# Recognition of a FeoA family protein by an antibody Fv

An arginine projecting from a helix marked the site on the target, a FeoA family protein, where both chains of a designed antibody Fv met. Beside it lay a glycine-rich loop and a largely hydrophobic strand. All structures and binding effects described here were computed, and none is an experimental observation.

Target sequence: MRLVDIPSGKSVKIIDITGGMGMRNRLAAIGIYPGATIKVVKAPPGPMIIEAAGTRLALGKGMASRIEVEEE

Starting Fv: VH: QVQLVQSGAEVKKPGSSVKVSCKASGYTSTTYADSWVRQAPGQGLEYLGIIVPVVGKTNYNEKFKGRVTITADKSTSTAYMELSSLRSEDTAVYYCARSDLSSDERGGFLYVWGQGTMVTVSS VL: DVVMTQSPLSLPVTLGQPASISCRSSQSLVYSNGVTSLYWFQQRPGQSPRRLIYEVSNRASGVPDRFSGSGSGTDFTLKISRVEAEDVGVYYCMQESHSPPTFGQGTKLEIK

Numbering runs sequentially along each chain, without an antibody numbering scheme. In the starting model the arginine, target R26, rested against heavy-chain I50 and F109 and formed a salt bridge with light-chain E96. Each variant was made from and compared with the reference, the best design up to that point.

## CDR-H3 and the target helices

Heavy-chain L101F/R106T was predicted to stabilize the complex and became the reference. The phenylalanine kept leucine's contact with target L27 and its backbone hydrogen bond to G60, while also reaching R26, I30, L59 and M63. The threonine met target M23 and removed a positive charge near R66. Fuller packing and reduced repulsion may both have contributed.

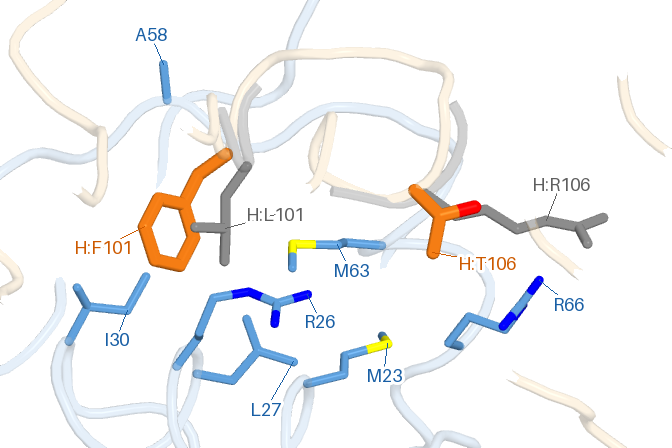
Heavy-chain L101F/R106T, with old side chains gray, new ones orange, and target residues including L27, I30, M63 and R66 blue. Only one of the repeated predictions is pictured each time, with dashes for its possible hydrogen bonds; some don't hold up in repeat predictions, and the text doesn't count them.

Heavy-chain S102A/T106F with light-chain V35I left predicted stability about the same and was not retained. The alanine and isoleucine kept their predecessors' partners, while the phenylalanine exchanged target M23 for G62 and R66.

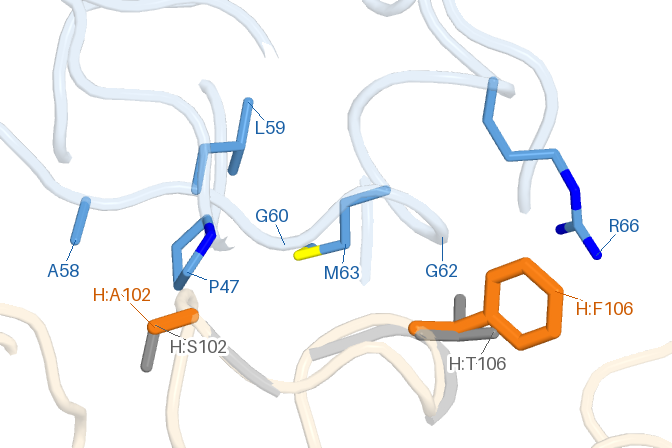
Heavy-chain S102A/T106F with target P47, A58, G62 and R66.

A large predicted loss followed heavy-chain D104W/F109V. In the reference, the aspartate had hydrogen-bonded to the backbone of target K61, and the phenylalanine had lain against R26. The variant could not be placed reliably, so its contacts offered no explanation.

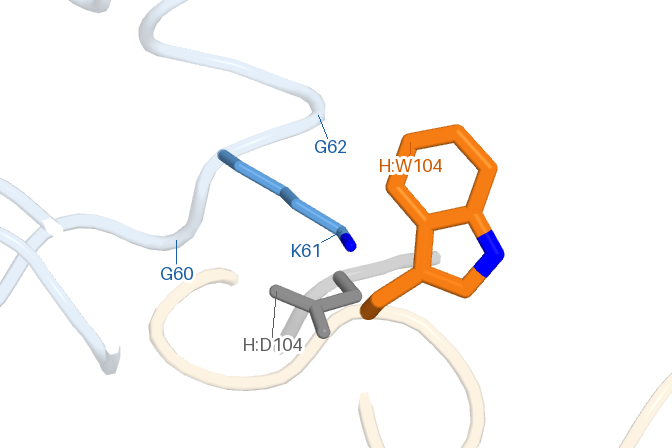
Heavy-chain D104W, superimposed on the reference pose, near target G60, K61 and G62.

Heavy-chain T31A/F101V with light-chain S32F was predicted to destabilize the complex greatly. Valine no longer reached target R26, L27 or I30, and the other substitutions removed hydroxyls along with hydrogen bonds to the A58 backbone and R24. Any of these losses could have mattered.

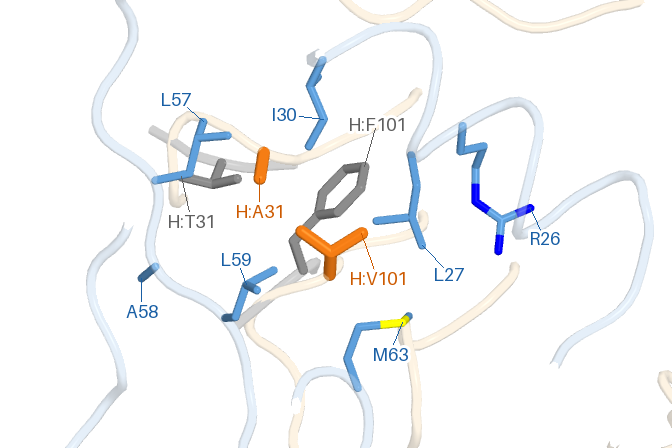
Heavy-chain T31A/F101V with target R26, L27, I30, L57 and A58.

Heavy-chain K57N/G107S gave a large predicted loss. The asparagine still touched target A29, and the serine gained a backbone hydrogen bond to R26, but heavy-chain F101 left target L59 and M63. Replacing a flexible glycine may have reshaped the loop.

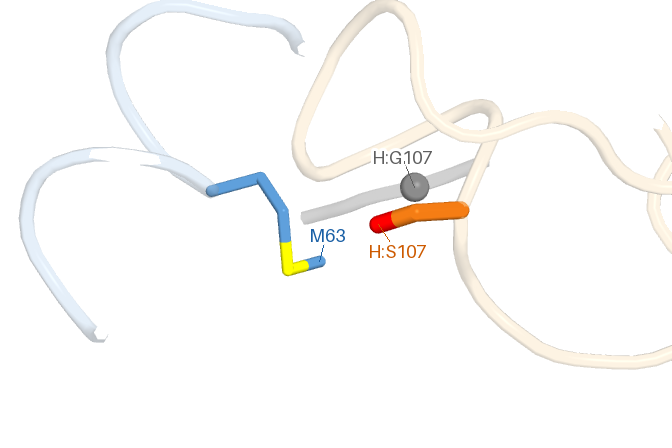
Heavy-chain G107S beside target M63.

Predicted stability hardly changed with heavy-chain T106D and light-chain S97N, and the reference stood. The aspartate only grazed the target, forming no salt bridge with R26 or R66. The asparagine preserved a main-chain hydrogen bond to target M21, a kind of bond that does not directly involve the side chain.

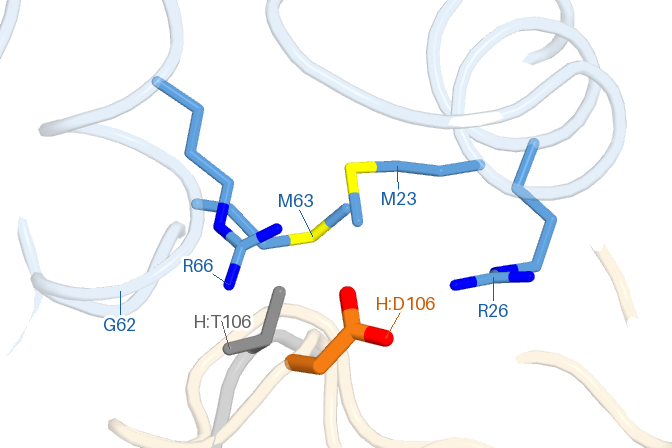
Heavy-chain T106D among target M23, R26, M63 and R66.

Heavy-chain T31F/S102M with light-chain H98I produced a large predicted loss. The phenylalanine lay along target R56, L57 and A58 but could not supply threonine's hydrogen bond, and heavy-chain V54 lost target L57. The other substituted positions kept their contacts, which suggested trouble at the strand.

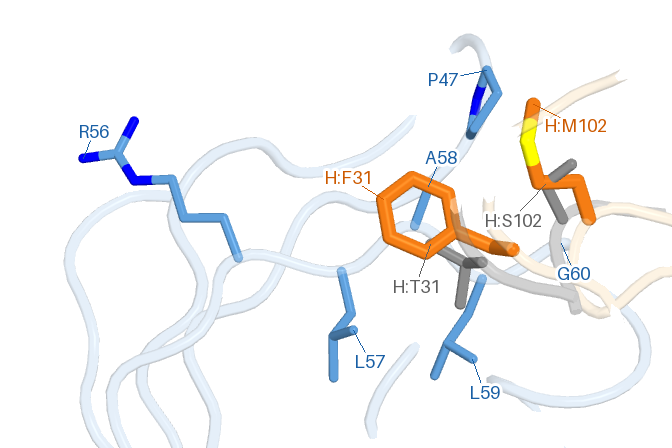
Heavy-chain T31F/S102M with target P47, R56, L57 and A58.

Combining heavy-chain G107E with light-chain S37R was predicted to destabilize the complex severely. Although the glutamate formed a salt bridge with target R26, the arginine brought positive charge near both R26 and R66. Hydrogen bonds to the target backbone at K61 and G22 also disappeared. Repulsion, loss of the glycine, or both may have outweighed the new ion pair.

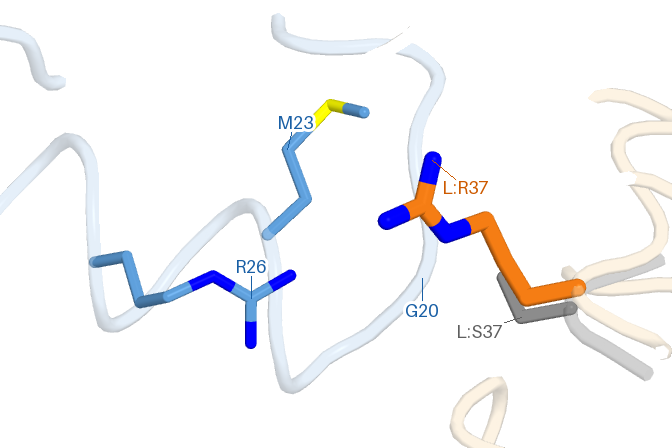
Light-chain S37R near target G20, M23 and R26.

## CDR-H2 and the helix end

Heavy-chain V52F with light-chain H98Y brought a predicted gain, and both were carried forward. Where valine had touched only target A29, phenylalanine spanned R26, A29 and I30, and heavy-chain V55 also reached target I30. The tyrosine made no consistent contact, so broader coverage of the helix was the likelier cause.

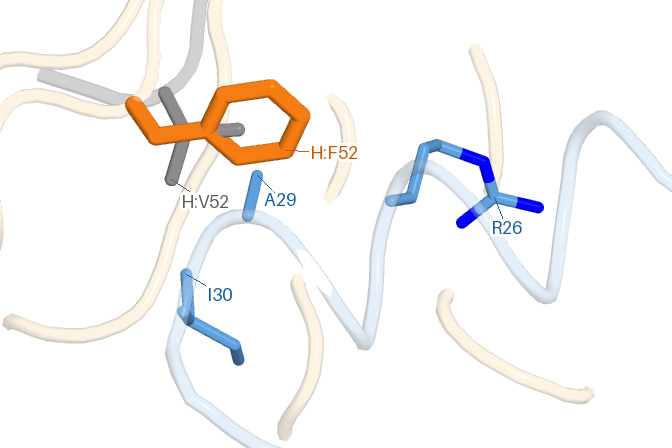
Heavy-chain V52F against target R26, A29 and I30.

Heavy-chain F52V/V55K/T106P was predicted to be roughly neutral and was not adopted. Returning to valine surrendered the ring's extra contacts, but the lysine lay across target A29 and I30 and hydrogen-bonded to T55, perhaps compensating. Proline touched target G62 and R66, as threonine did in this reference.

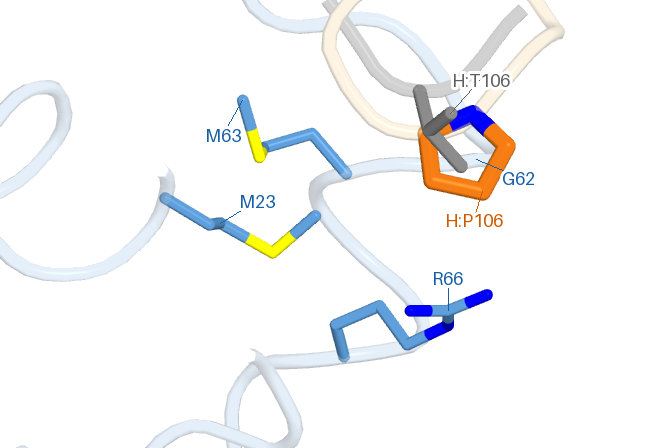
Heavy-chain T106P with target M23, G62, M63 and R66.

## The strand and the flank of the arginine

Heavy-chain T31V/K57V/F109Y incurred a large predicted loss. The original residues had engaged target L57 and A58, A29, and R26, respectively. Valine resembles threonine in shape but lacks its hydroxyl; with no dependable model of the complex, however, the cause remained open.

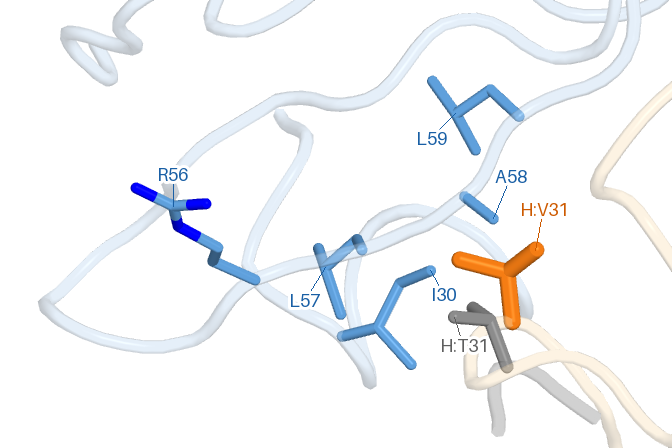
Heavy-chain T31V, overlaid on the reference pose, beside target L57 and A58.

Heavy-chain T31F/K57F/F109W was predicted to destabilize the complex greatly. The same positions now carried bulky aromatics, and again the binding geometry was uncertain. Crowding was plausible but could not be demonstrated.

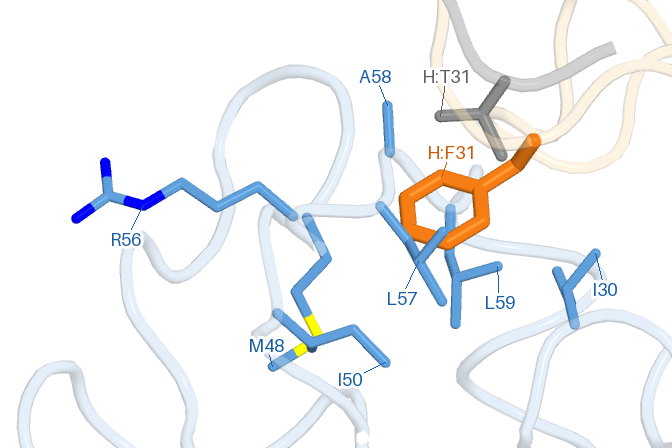
Heavy-chain T31F, overlaid on the reference pose, near target I30, L57 and A58.

For heavy-chain T31I/F109Y, the predicted loss was large. Isoleucine found hydrophobic partners in target I30, L57 and L59 but gave up the hydrogen bond to A58, which passed to heavy-chain T30. The tyrosine stayed against target R26, while heavy-chain F52, V54 and F101 each lost some packing.

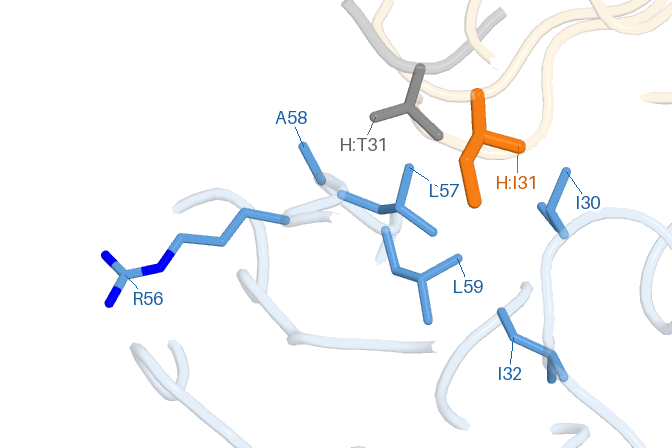
Heavy-chain T31I with target I30, L57, A58 and L59.

Heavy-chain F109W with light-chain E96Q/S97G was predicted to destabilize the complex sharply. Neutral glutamine could not maintain the salt bridge to target R26. Tryptophan reached target M23 and M63, and glycine bonded to the M21 and G22 backbone, but the Fv shifted and heavy-chain F101 lost much of its packing. The new contacts apparently came at the expense of established ones.

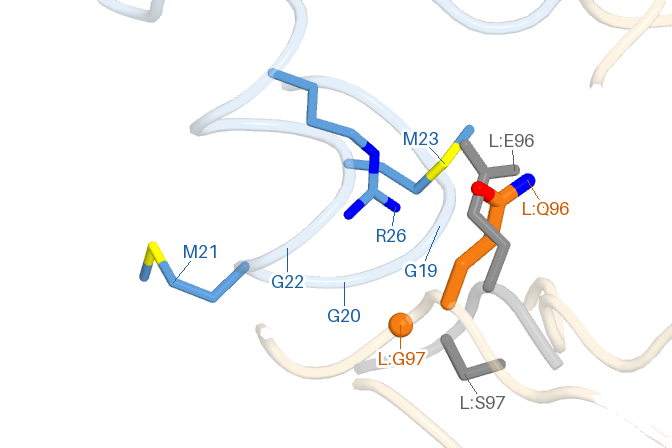
Light-chain E96Q/S97G near target M21, G22, M23 and R26.

Heavy-chain T31D/T106I/F109Y led to a predicted loss. Aspartate retained the hydrogen bond to target A58, and tyrosine still met R26. Isoleucine lacked threonine's contact with target R66, and heavy-chain F101 parted from target L59, but these modest differences did not clearly explain the result.

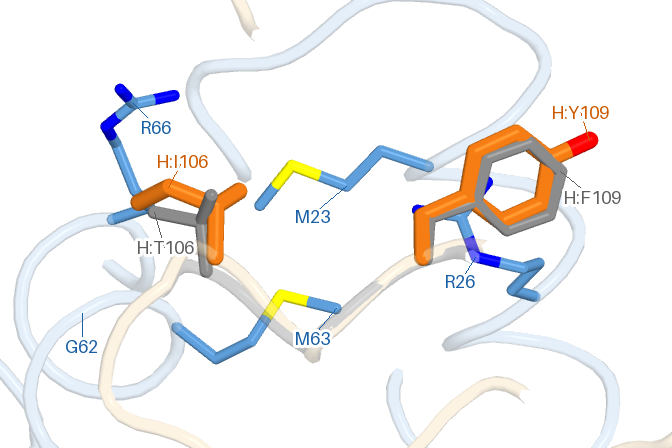
Heavy-chain T106I/F109Y with target R26, G62 and R66.

Heavy-chain T31G with light-chain S97N was predicted to destabilize the complex. Glycine lost both the packing against target L57 and the hydrogen bond to A58. Because the light-chain substitution changed little locally and had appeared in a neutral variant, removal of the threonine was the probable cause.

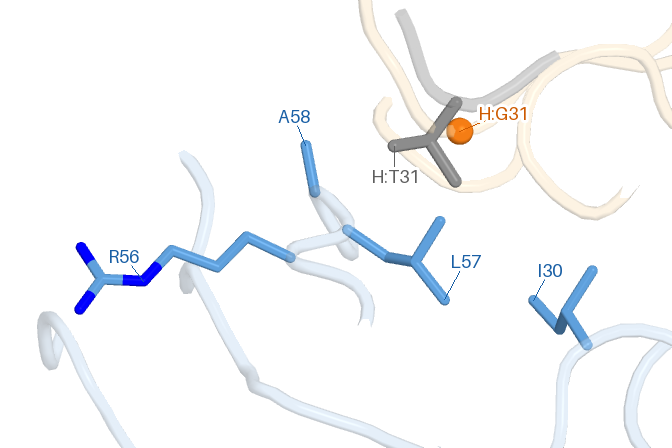
Heavy-chain T31G beside target L57 and A58.

## The glycine-rich loop and adjoining helix

Heavy-chain S99E/S102A with light-chain S37E was predicted to stabilize the complex and became the reference. Heavy-chain E99 formed a salt bridge with target R26 where serine had made no lasting contact, and the alanine stayed against P47 and A58. Light-chain E37 hydrogen-bonded to the backbone of target M21, G22 and M23, whereas serine had merely brushed G20. The first turn of a helix exposes amide groups that suit a carboxylate. Either glutamate, or both, could have outweighed the loss of some heavy-chain F101 packing and a backbone bond from light-chain E96.

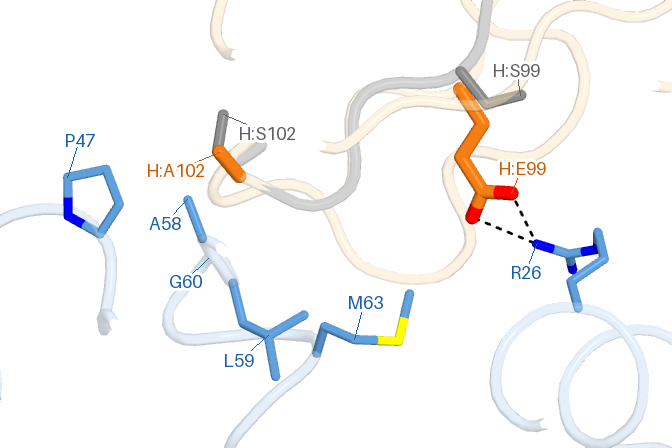
Heavy-chain S99E/S102A with target R26, P47 and A58.

Heavy-chain F52Q/S103Y with light-chain E96N gave a large predicted loss. Glutamine traded part of the ring's packing for a hydrogen bond to the target R26 backbone, and asparagine forfeited the salt bridge to that arginine. The tyrosine remained peripheral, but neighboring heavy-chain D104 released target K61. Recovered packing by heavy-chain F101 evidently did not compensate.

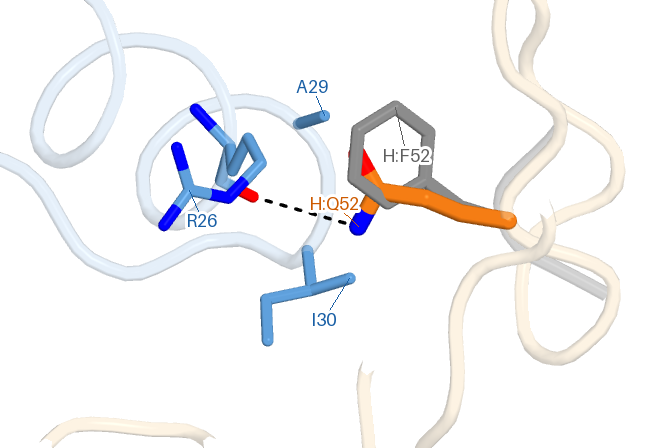
Heavy-chain F52Q against target R26, A29 and I30.

## The interface as a whole

The best design carried heavy-chain V52F/S99E/L101F/S102A/R106T and light-chain S37E/H98Y, for a large predicted gain over the starting Fv.

Final sequence: VH: QVQLVQSGAEVKKPGSSVKVSCKASGYTSTTYADSWVRQAPGQGLEYLGIIFPVVGKTNYNEKFKGRVTITADKSTSTAYMELSSLRSEDTAVYYCAREDFASDETGGFLYVWGQGTMVTVSS VL: DVVMTQSPLSLPVTLGQPASISCRSSQSLVYSNGVTELYWFQQRPGQSPRRLIYEVSNRASGVPDRFSGSGSGTDFTLKISRVEAEDVGVYYCMQESYSPPTFGQGTKLEIK

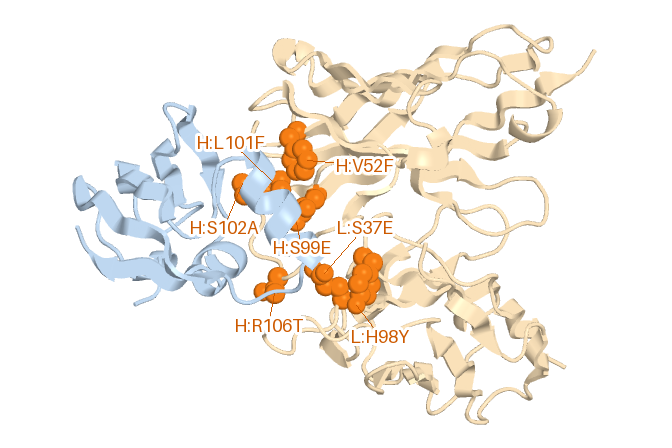
The final complex, with the target pale blue, the binder pale orange, and side chains differing from the start as orange spheres.

The predictions favored surrounding target R26 with carboxylates, at heavy-chain 99 and light-chain 96, and with nonpolar side chains at heavy-chain 50, 52 and 109. They also favored phenylalanine at heavy-chain 101 against target L27, I30 and M63, glutamate at light-chain 37 at the start of the helix, and a compact, hydrogen-bonding threonine at heavy-chain 31 beside the strand. Heavy-chain 106 tolerated varied replacements for its original arginine.

Predicted losses accompanied every variant that replaced heavy-chain T31, D104, G107 or F109, or light-chain E96, and the one that placed arginine at light-chain 37. Since substitutions always came in groups, these assignments remained inferences. Overall, the models favored aromatic packing on the helices and well-placed negative charge, and disfavored positive charge near the target's arginines or extra bulk at the cost of the strand hydrogen bond.